Target, the riboflavin biosynthesis protein RibT from Fructilactobacillus: MLYKYRPEHEKVILGILTLTRRTEQVHYLPEELAWYADSKKRALYLWKDQFDNWAGVIGVEVTHHCLLVRKIILTPDAETYFNVFRILDNIRELYPNQPVIGTLQNQEVITRWERTTNE

Starting nanobody, numbered sequentially along its chain: EVQLVESGGGLVQAGESLRLSCAASGSTSGISLWGWYRQPPGKQREGVAAINNNGMTSYAESVKGRFAISKANAKNTVYLQMNSLRPEDTAVYYCKVEKKYGAYWGQGTQVTVSS

All structures and shifts in binding were computed, and none was checked by measurement.

## Step 1: Y101W

With Y101W, the modelled complex seemed more loosely bound. The binder's Tyr101, in CDR3, had rested against target Leu94. The variant could not be placed reliably, so poor fit of the larger ring was only a guess. The starting sequence remained the working design.

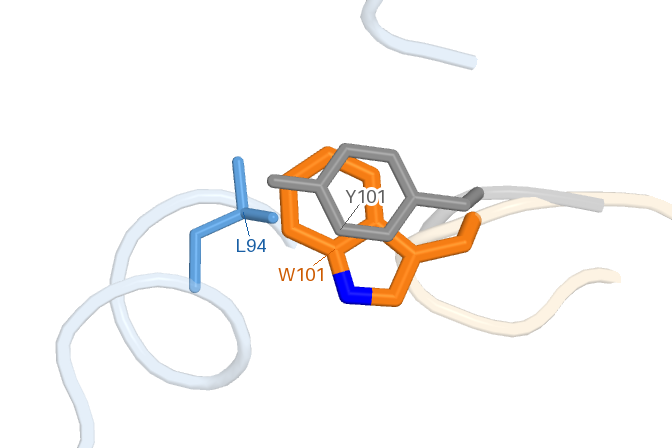
Y101W laid onto the earlier design's pose near target Leu94, with the old side chain gray, the new one orange and the target blue. Here and below, any dashes link polar atoms that lie close in one sampled model; only those that persist from model to model count as bonds in the text.

## Step 2: S58A

Against the working design, S58A was predicted to lose on binding. Ser58 in the binder's CDR2 had hydrogen-bonded to target Gln50 and touched target Phe82. Losing the hydroxyl plausibly explained the result, although the variant's pose was uncertain. Ser58 stayed.

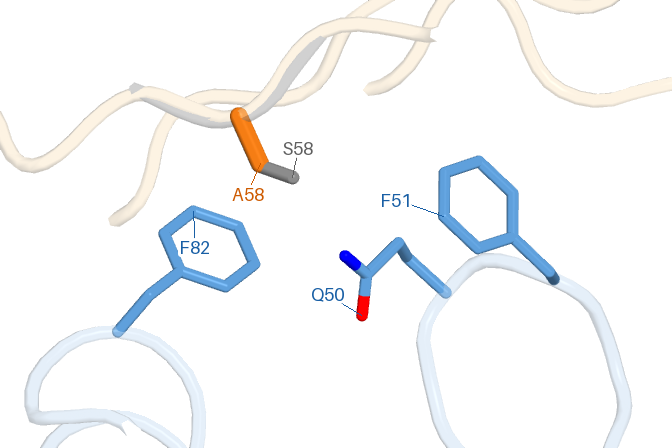
S58A laid onto the earlier design's pose, with target Gln50, Phe51 and Phe82.

## Step 3: N53D

With N53D, computed binding went down. The binder's Asn53, in CDR2, had only grazed target Asp89. No dependable pose emerged, but a new carboxylate near that acidic residue may have been repelled. The change was dropped.

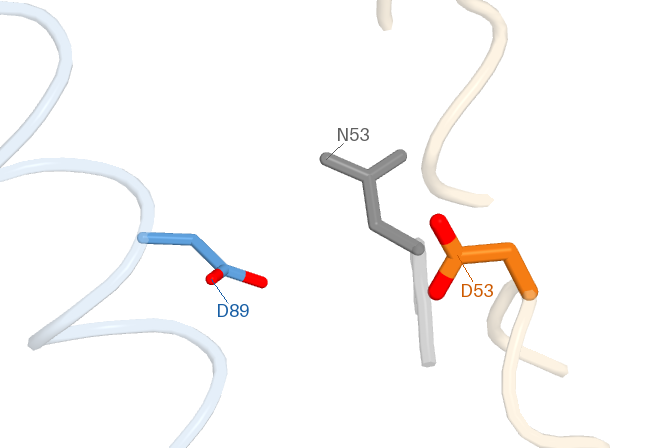
N53D beside target Asp89.

## Step 4: E98G

Of the working design and the E98G variant, the better predicted binder was the working design. Its CDR3 Glu98 lay against target Met1 and formed a salt bridge with target Arg86. Glycine has no side chain for either role, a likely cause of the loss, though the variant's placement was unresolved. Glu98 was retained.

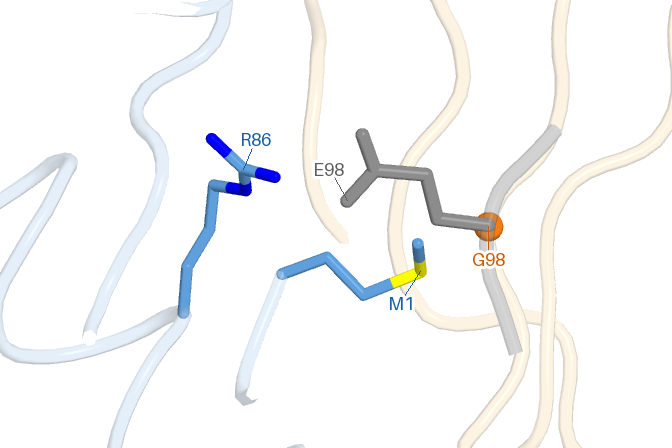
E98G laid onto the earlier design's pose, with target Met1 and Arg86.

## Step 5: L33S and N54R

Following L33S and N54R, the target was expected to be bound worse than by the working design. In the binder, CDR1 Leu33 had contacted target Phe82 and Arg86, and CDR2 Asn54 had met target Thr116. Serine removed nonpolar surface, while arginine added bulk and charge. Without a trustworthy pose or separate variants, neither could be singled out, and both were discarded.

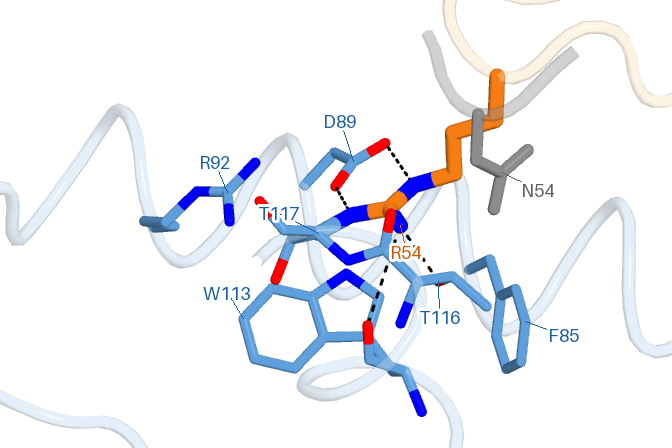
N54R among target Phe85, Asp89, Arg92, Trp113, Thr116 and Thr117.

## Step 6: G30L and L33F

According to the prediction, the variant with G30L and L33F bound better than the working design. In the binder's CDR1, Leu30 only skimmed target Glu93, as glycine had. Phe33 kept leucine's contacts with target Phe82 and Arg86 and also reached target Gln50. Two hydrogen bonds appeared, from binder Ser32 to target Glu93 and from binder Asn54 to target Thr116. This step could not divide the credit, and both changes entered the working design.

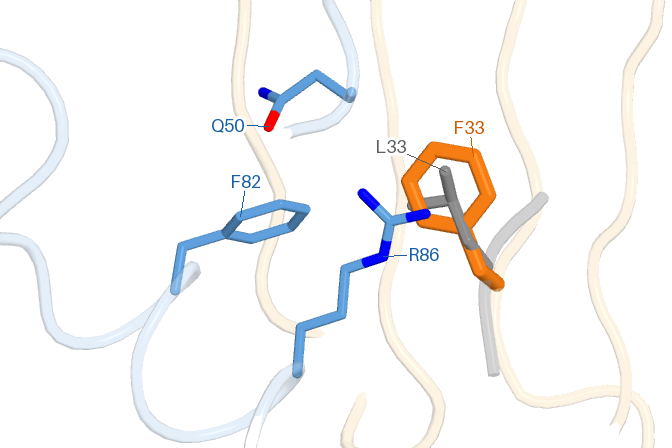
L33F with target Gln50, Phe82 and Arg86.

## Step 7: F33L

With F33L, the modelled complex seemed far more loosely bound. Its geometry was uncertain, but because Leu30 remained, the reversal showed that the binder's Phe33 mattered in its own right. A broad, flat ring probably covered target Gln50, Phe82 and Arg86 better than a branched chain could. Phe33 stayed.

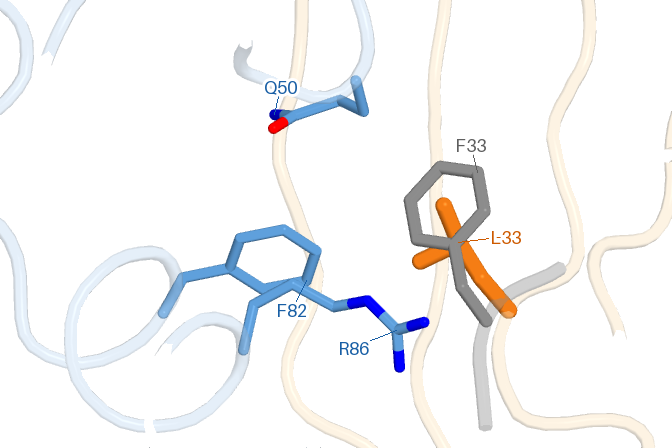
F33L with target Gln50, Phe82 and Arg86.

## Step 8: N52T

Against the working design, N52T likely lost on predicted binding. The binder's CDR2 Asn52 had nestled against target Phe82 and Arg86 and hydrogen-bonded to the Phe82 backbone. The shorter, branched threonine may have been unable to make that bond, though no firm pose was available to show it. Asn52 was kept.

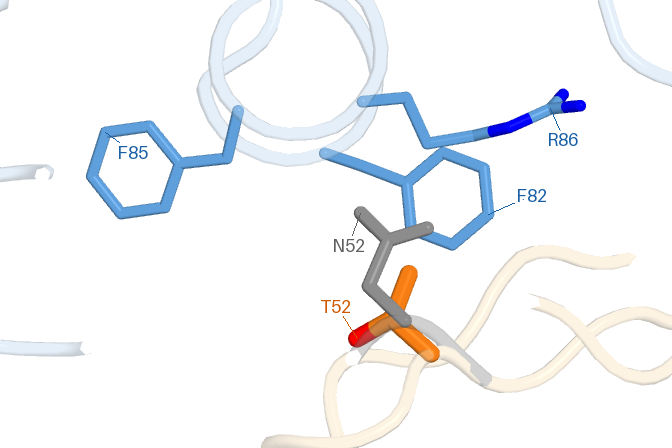
N52T near target Phe82, Phe85 and Arg86.

## Step 9: G102T

With G102T, computed binding stayed about where it was. Both glycine and threonine at this CDR3 position merely brushed target Met1. The binder's Lys100 lost its packing against target Glu93, at no evident net cost. The working design kept Gly102.

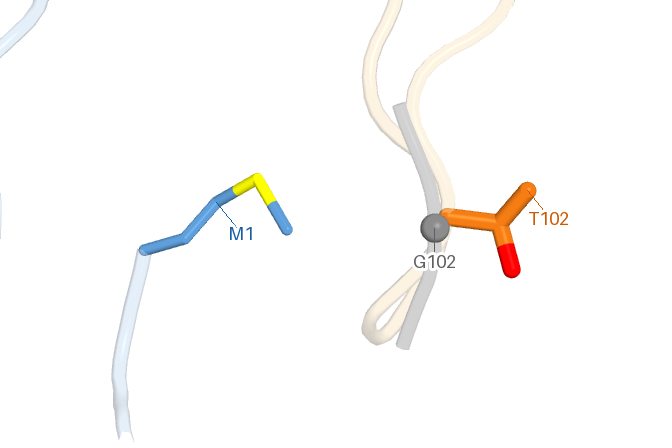
G102T beside target Met1.

## Step 10: Y101Q

Of the working design and the Y101Q variant, the better predicted binder was the variant, by a wide margin. By this stage the binder's Tyr101 made only glancing contact with target Met1. Glutamine settled against target Met1, Leu2, Asn90 and Leu94 and hydrogen-bonded to the Leu2 backbone.

A slim, flexible side chain with an amide tip apparently suited this spot, where a target strand meets a helix. Binder Lys100 again lost its packing against target Glu93. Gln101 was carried forward.

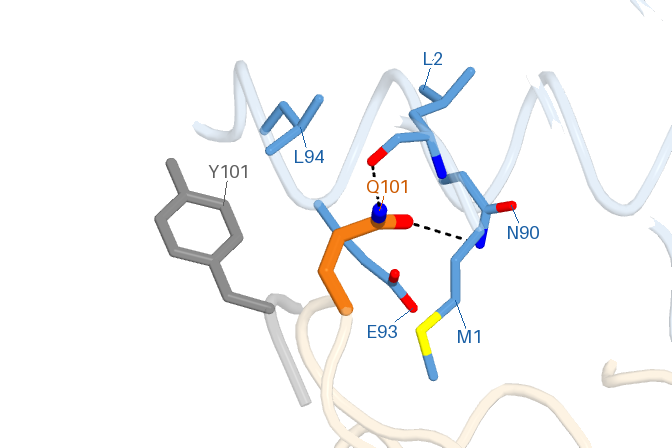
Y101Q among target Met1, Leu2, Asn90, Glu93 and Leu94.

## Step 11: G102Q

Following G102Q, the target was expected to be bound better than by the working design. The binder's Gln102 scarcely reached target Met1, just like the glycine before it, so the contacts did not explain the gain. Gln102 joined the working design.

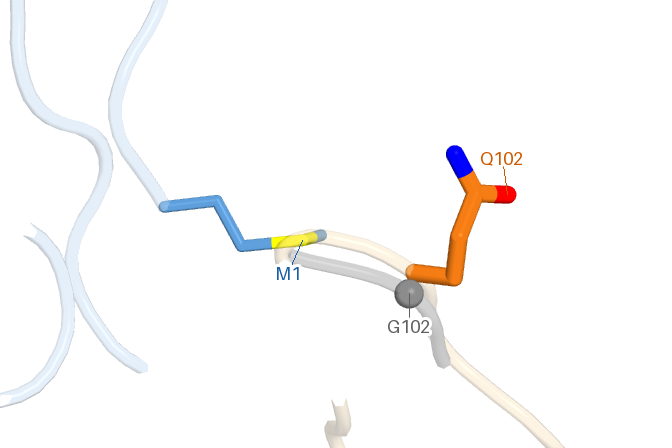
G102Q beside target Met1.

## Step 12: Q101D

According to the prediction, the Q101D variant bound far worse than the working design. There, binder Gln101 contacted target Met1, Leu2, Asn90 and Leu94, with hydrogen bonds to Asn90 as well as the Leu2 backbone. Aspartate retained only a faint touch on Met1. Being shorter, charged and unable to donate a side-chain hydrogen bond, it presumably could not stand in for the amide. The change was rejected.

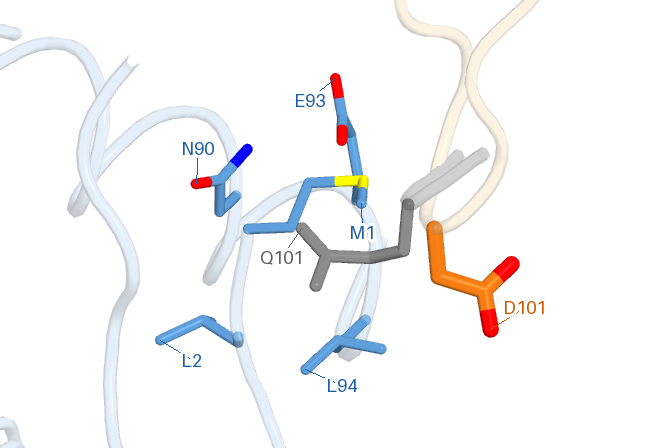
Q101D among target Met1, Leu2, Asn90, Glu93 and Leu94.

## Step 13: F33D

With F33D, the modelled complex seemed much more loosely bound. The binder's Phe33 had spanned target Gln50, Phe82 and Arg86, and the variant had no reliable pose. Aspartate could in principle pair with Arg86, but the result suggested that this position needed a broad nonpolar surface more than an opposite charge. Phe33 was retained.

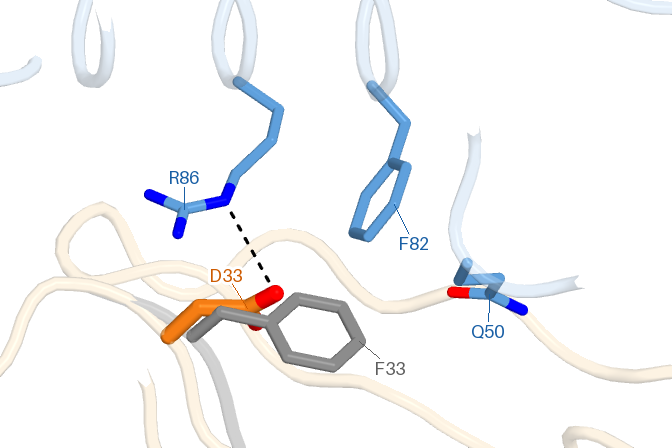
F33D with target Gln50, Phe82 and Arg86.

## Step 14: E98S

Against the working design, E98S was predicted to lose on binding. The binder's Ser98 hydrogen-bonded to target Arg86, but glutamate's salt bridge and its contact with target Met1 were gone. Lost charge, lost reach or both could have been responsible. Glu98 stayed.

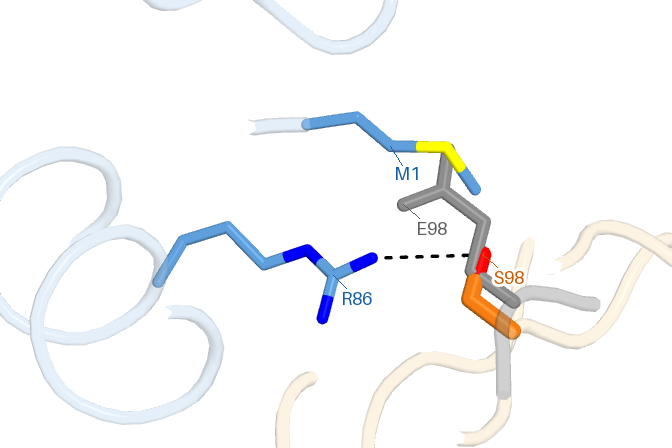
E98S with target Met1 and Arg86.

## Step 15: A50Y

With A50Y, computed binding went down. The binder's Ala50, in CDR2, had touched only target Phe82, whereas tyrosine also lay against target Gln50 and Phe51. These added contacts did not account for the loss. One possibility was that the hydroxyl was shielded from water without finding a partner. The change was dropped.

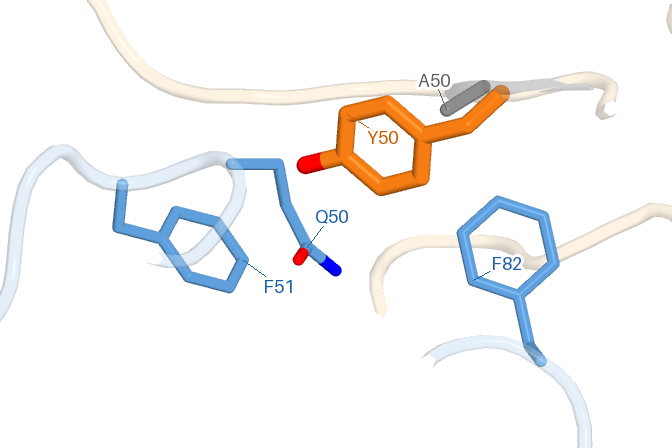
Binder change A50Y with target Gln50, Phe51 and Phe82.

## Step 16: E98Q

Of the working design and the E98Q variant, the better predicted binder was the working design. Binder Gln98 preserved the contact with target Met1 but offered target Arg86 a hydrogen bond in place of the salt bridge. Binder Phe33 also lost its packing against target Phe82. Since glutamine is nearly the size of glutamate, the comparison pointed to the negative charge as the useful feature. Glu98 was kept.

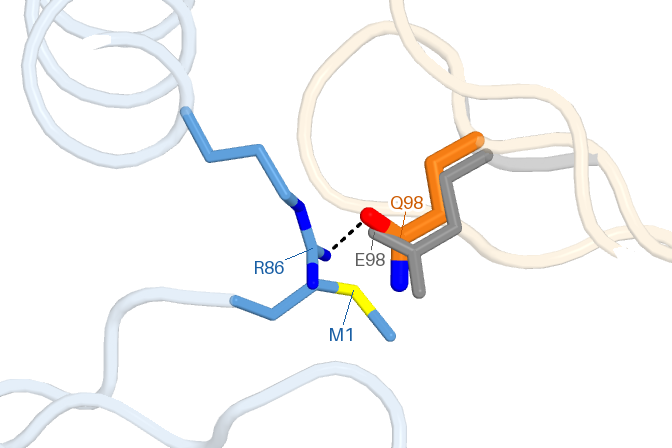
E98Q with target Met1 and Arg86.

## Step 17: Q101W

Following Q101W, the target was expected to be bound far worse than by the working design. The binder's Trp101 leaned on target Leu94 alone, giving up glutamine's contacts with target Met1, Leu2 and Asn90, hydrogen bonds included. Like tyrosine, it seemed too bulky and rigid to sit where the amide had. Gln101 stayed.

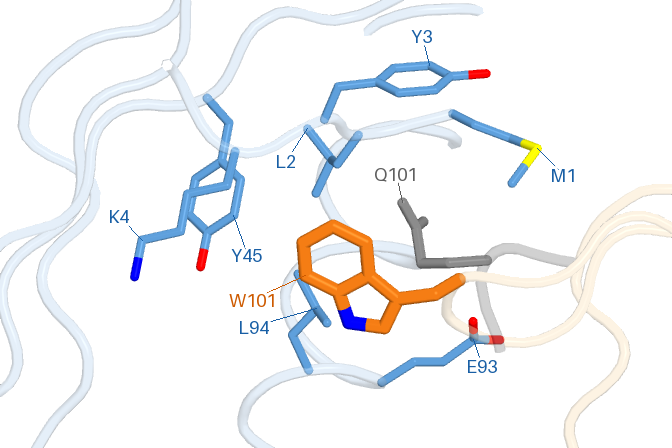
Q101W among target Met1, Leu2, Tyr3, Lys4, Tyr45, Glu93 and Leu94.

## Step 18: A50F

According to the prediction, the A50F variant bound better than the working design. The binder's Phe50 added target Gln50 and Phe51 to alanine's contact with Phe82, and binder Lys100 gained a backbone hydrogen bond with target Glu93. Tyrosine had reached the same residues yet fared worse than alanine, which suggested that this largely aromatic patch welcomed a ring but penalized its hydroxyl. Phe50 was adopted.

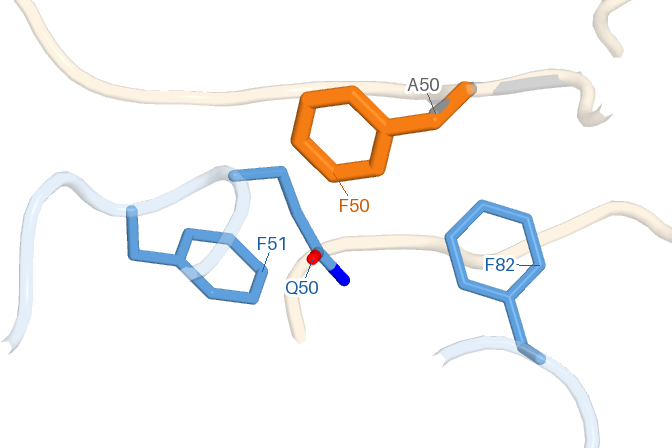
Binder change A50F with target Gln50, Phe51 and Phe82.

## The resulting design

The best design carried G30L, L33F, A50F, Y101Q and G102Q, and was predicted to bind far better than the start, with a confidently modelled interface.

Final sequence: EVQLVESGGGLVQAGESLRLSCAASGSTSLISFWGWYRQPPGKQREGVAFINNNGMTSYAESVKGRFAISKANAKNTVYLQMNSLRPEDTAVYYCKVEKKQQAYWGQGTQVTVSS

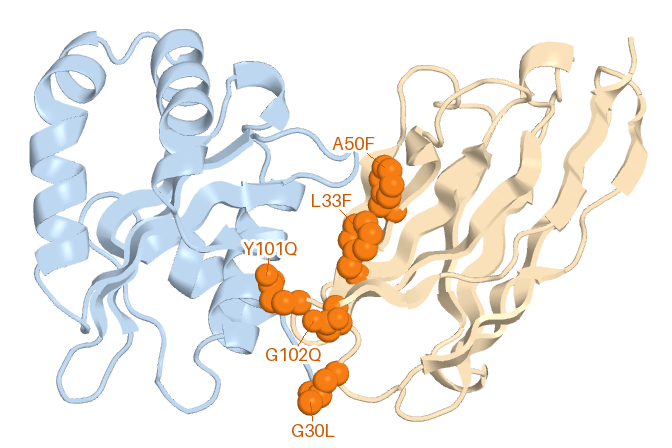
The whole final complex, with the target pale blue, the binder pale orange and the side chains that differ from the start as orange spheres.

## What the predictions favored

Around target Gln50, Phe82 and Arg86, the predictions favored phenylalanine at binder positions 33 and 50. Leucine or aspartate at 33 was much poorer, and at 50 the hydroxyl of tyrosine was enough to turn a gain into a loss. At binder position 98 they favored negatively charged glutamate facing target Arg86, even over neutral residues that could hydrogen-bond to it. At 101 they favored glutamine, long and neutral, bonding to target Asn90 and the Leu2 backbone. Large rings and the short, acidic aspartate were the things to avoid there.

In the binder's CDR2, they favored keeping the small polar Asn52 and Ser58 against target Phe82, and avoiding aspartate at 53 near target Asp89. Binder Gln102 helped for no visible reason. Two further binder residues supported the final interface but were never varied: framework Tyr37 hydrogen-bonded to the backbone of target Gln50, and Met56 lay against target Tyr81, Phe82 and Phe85.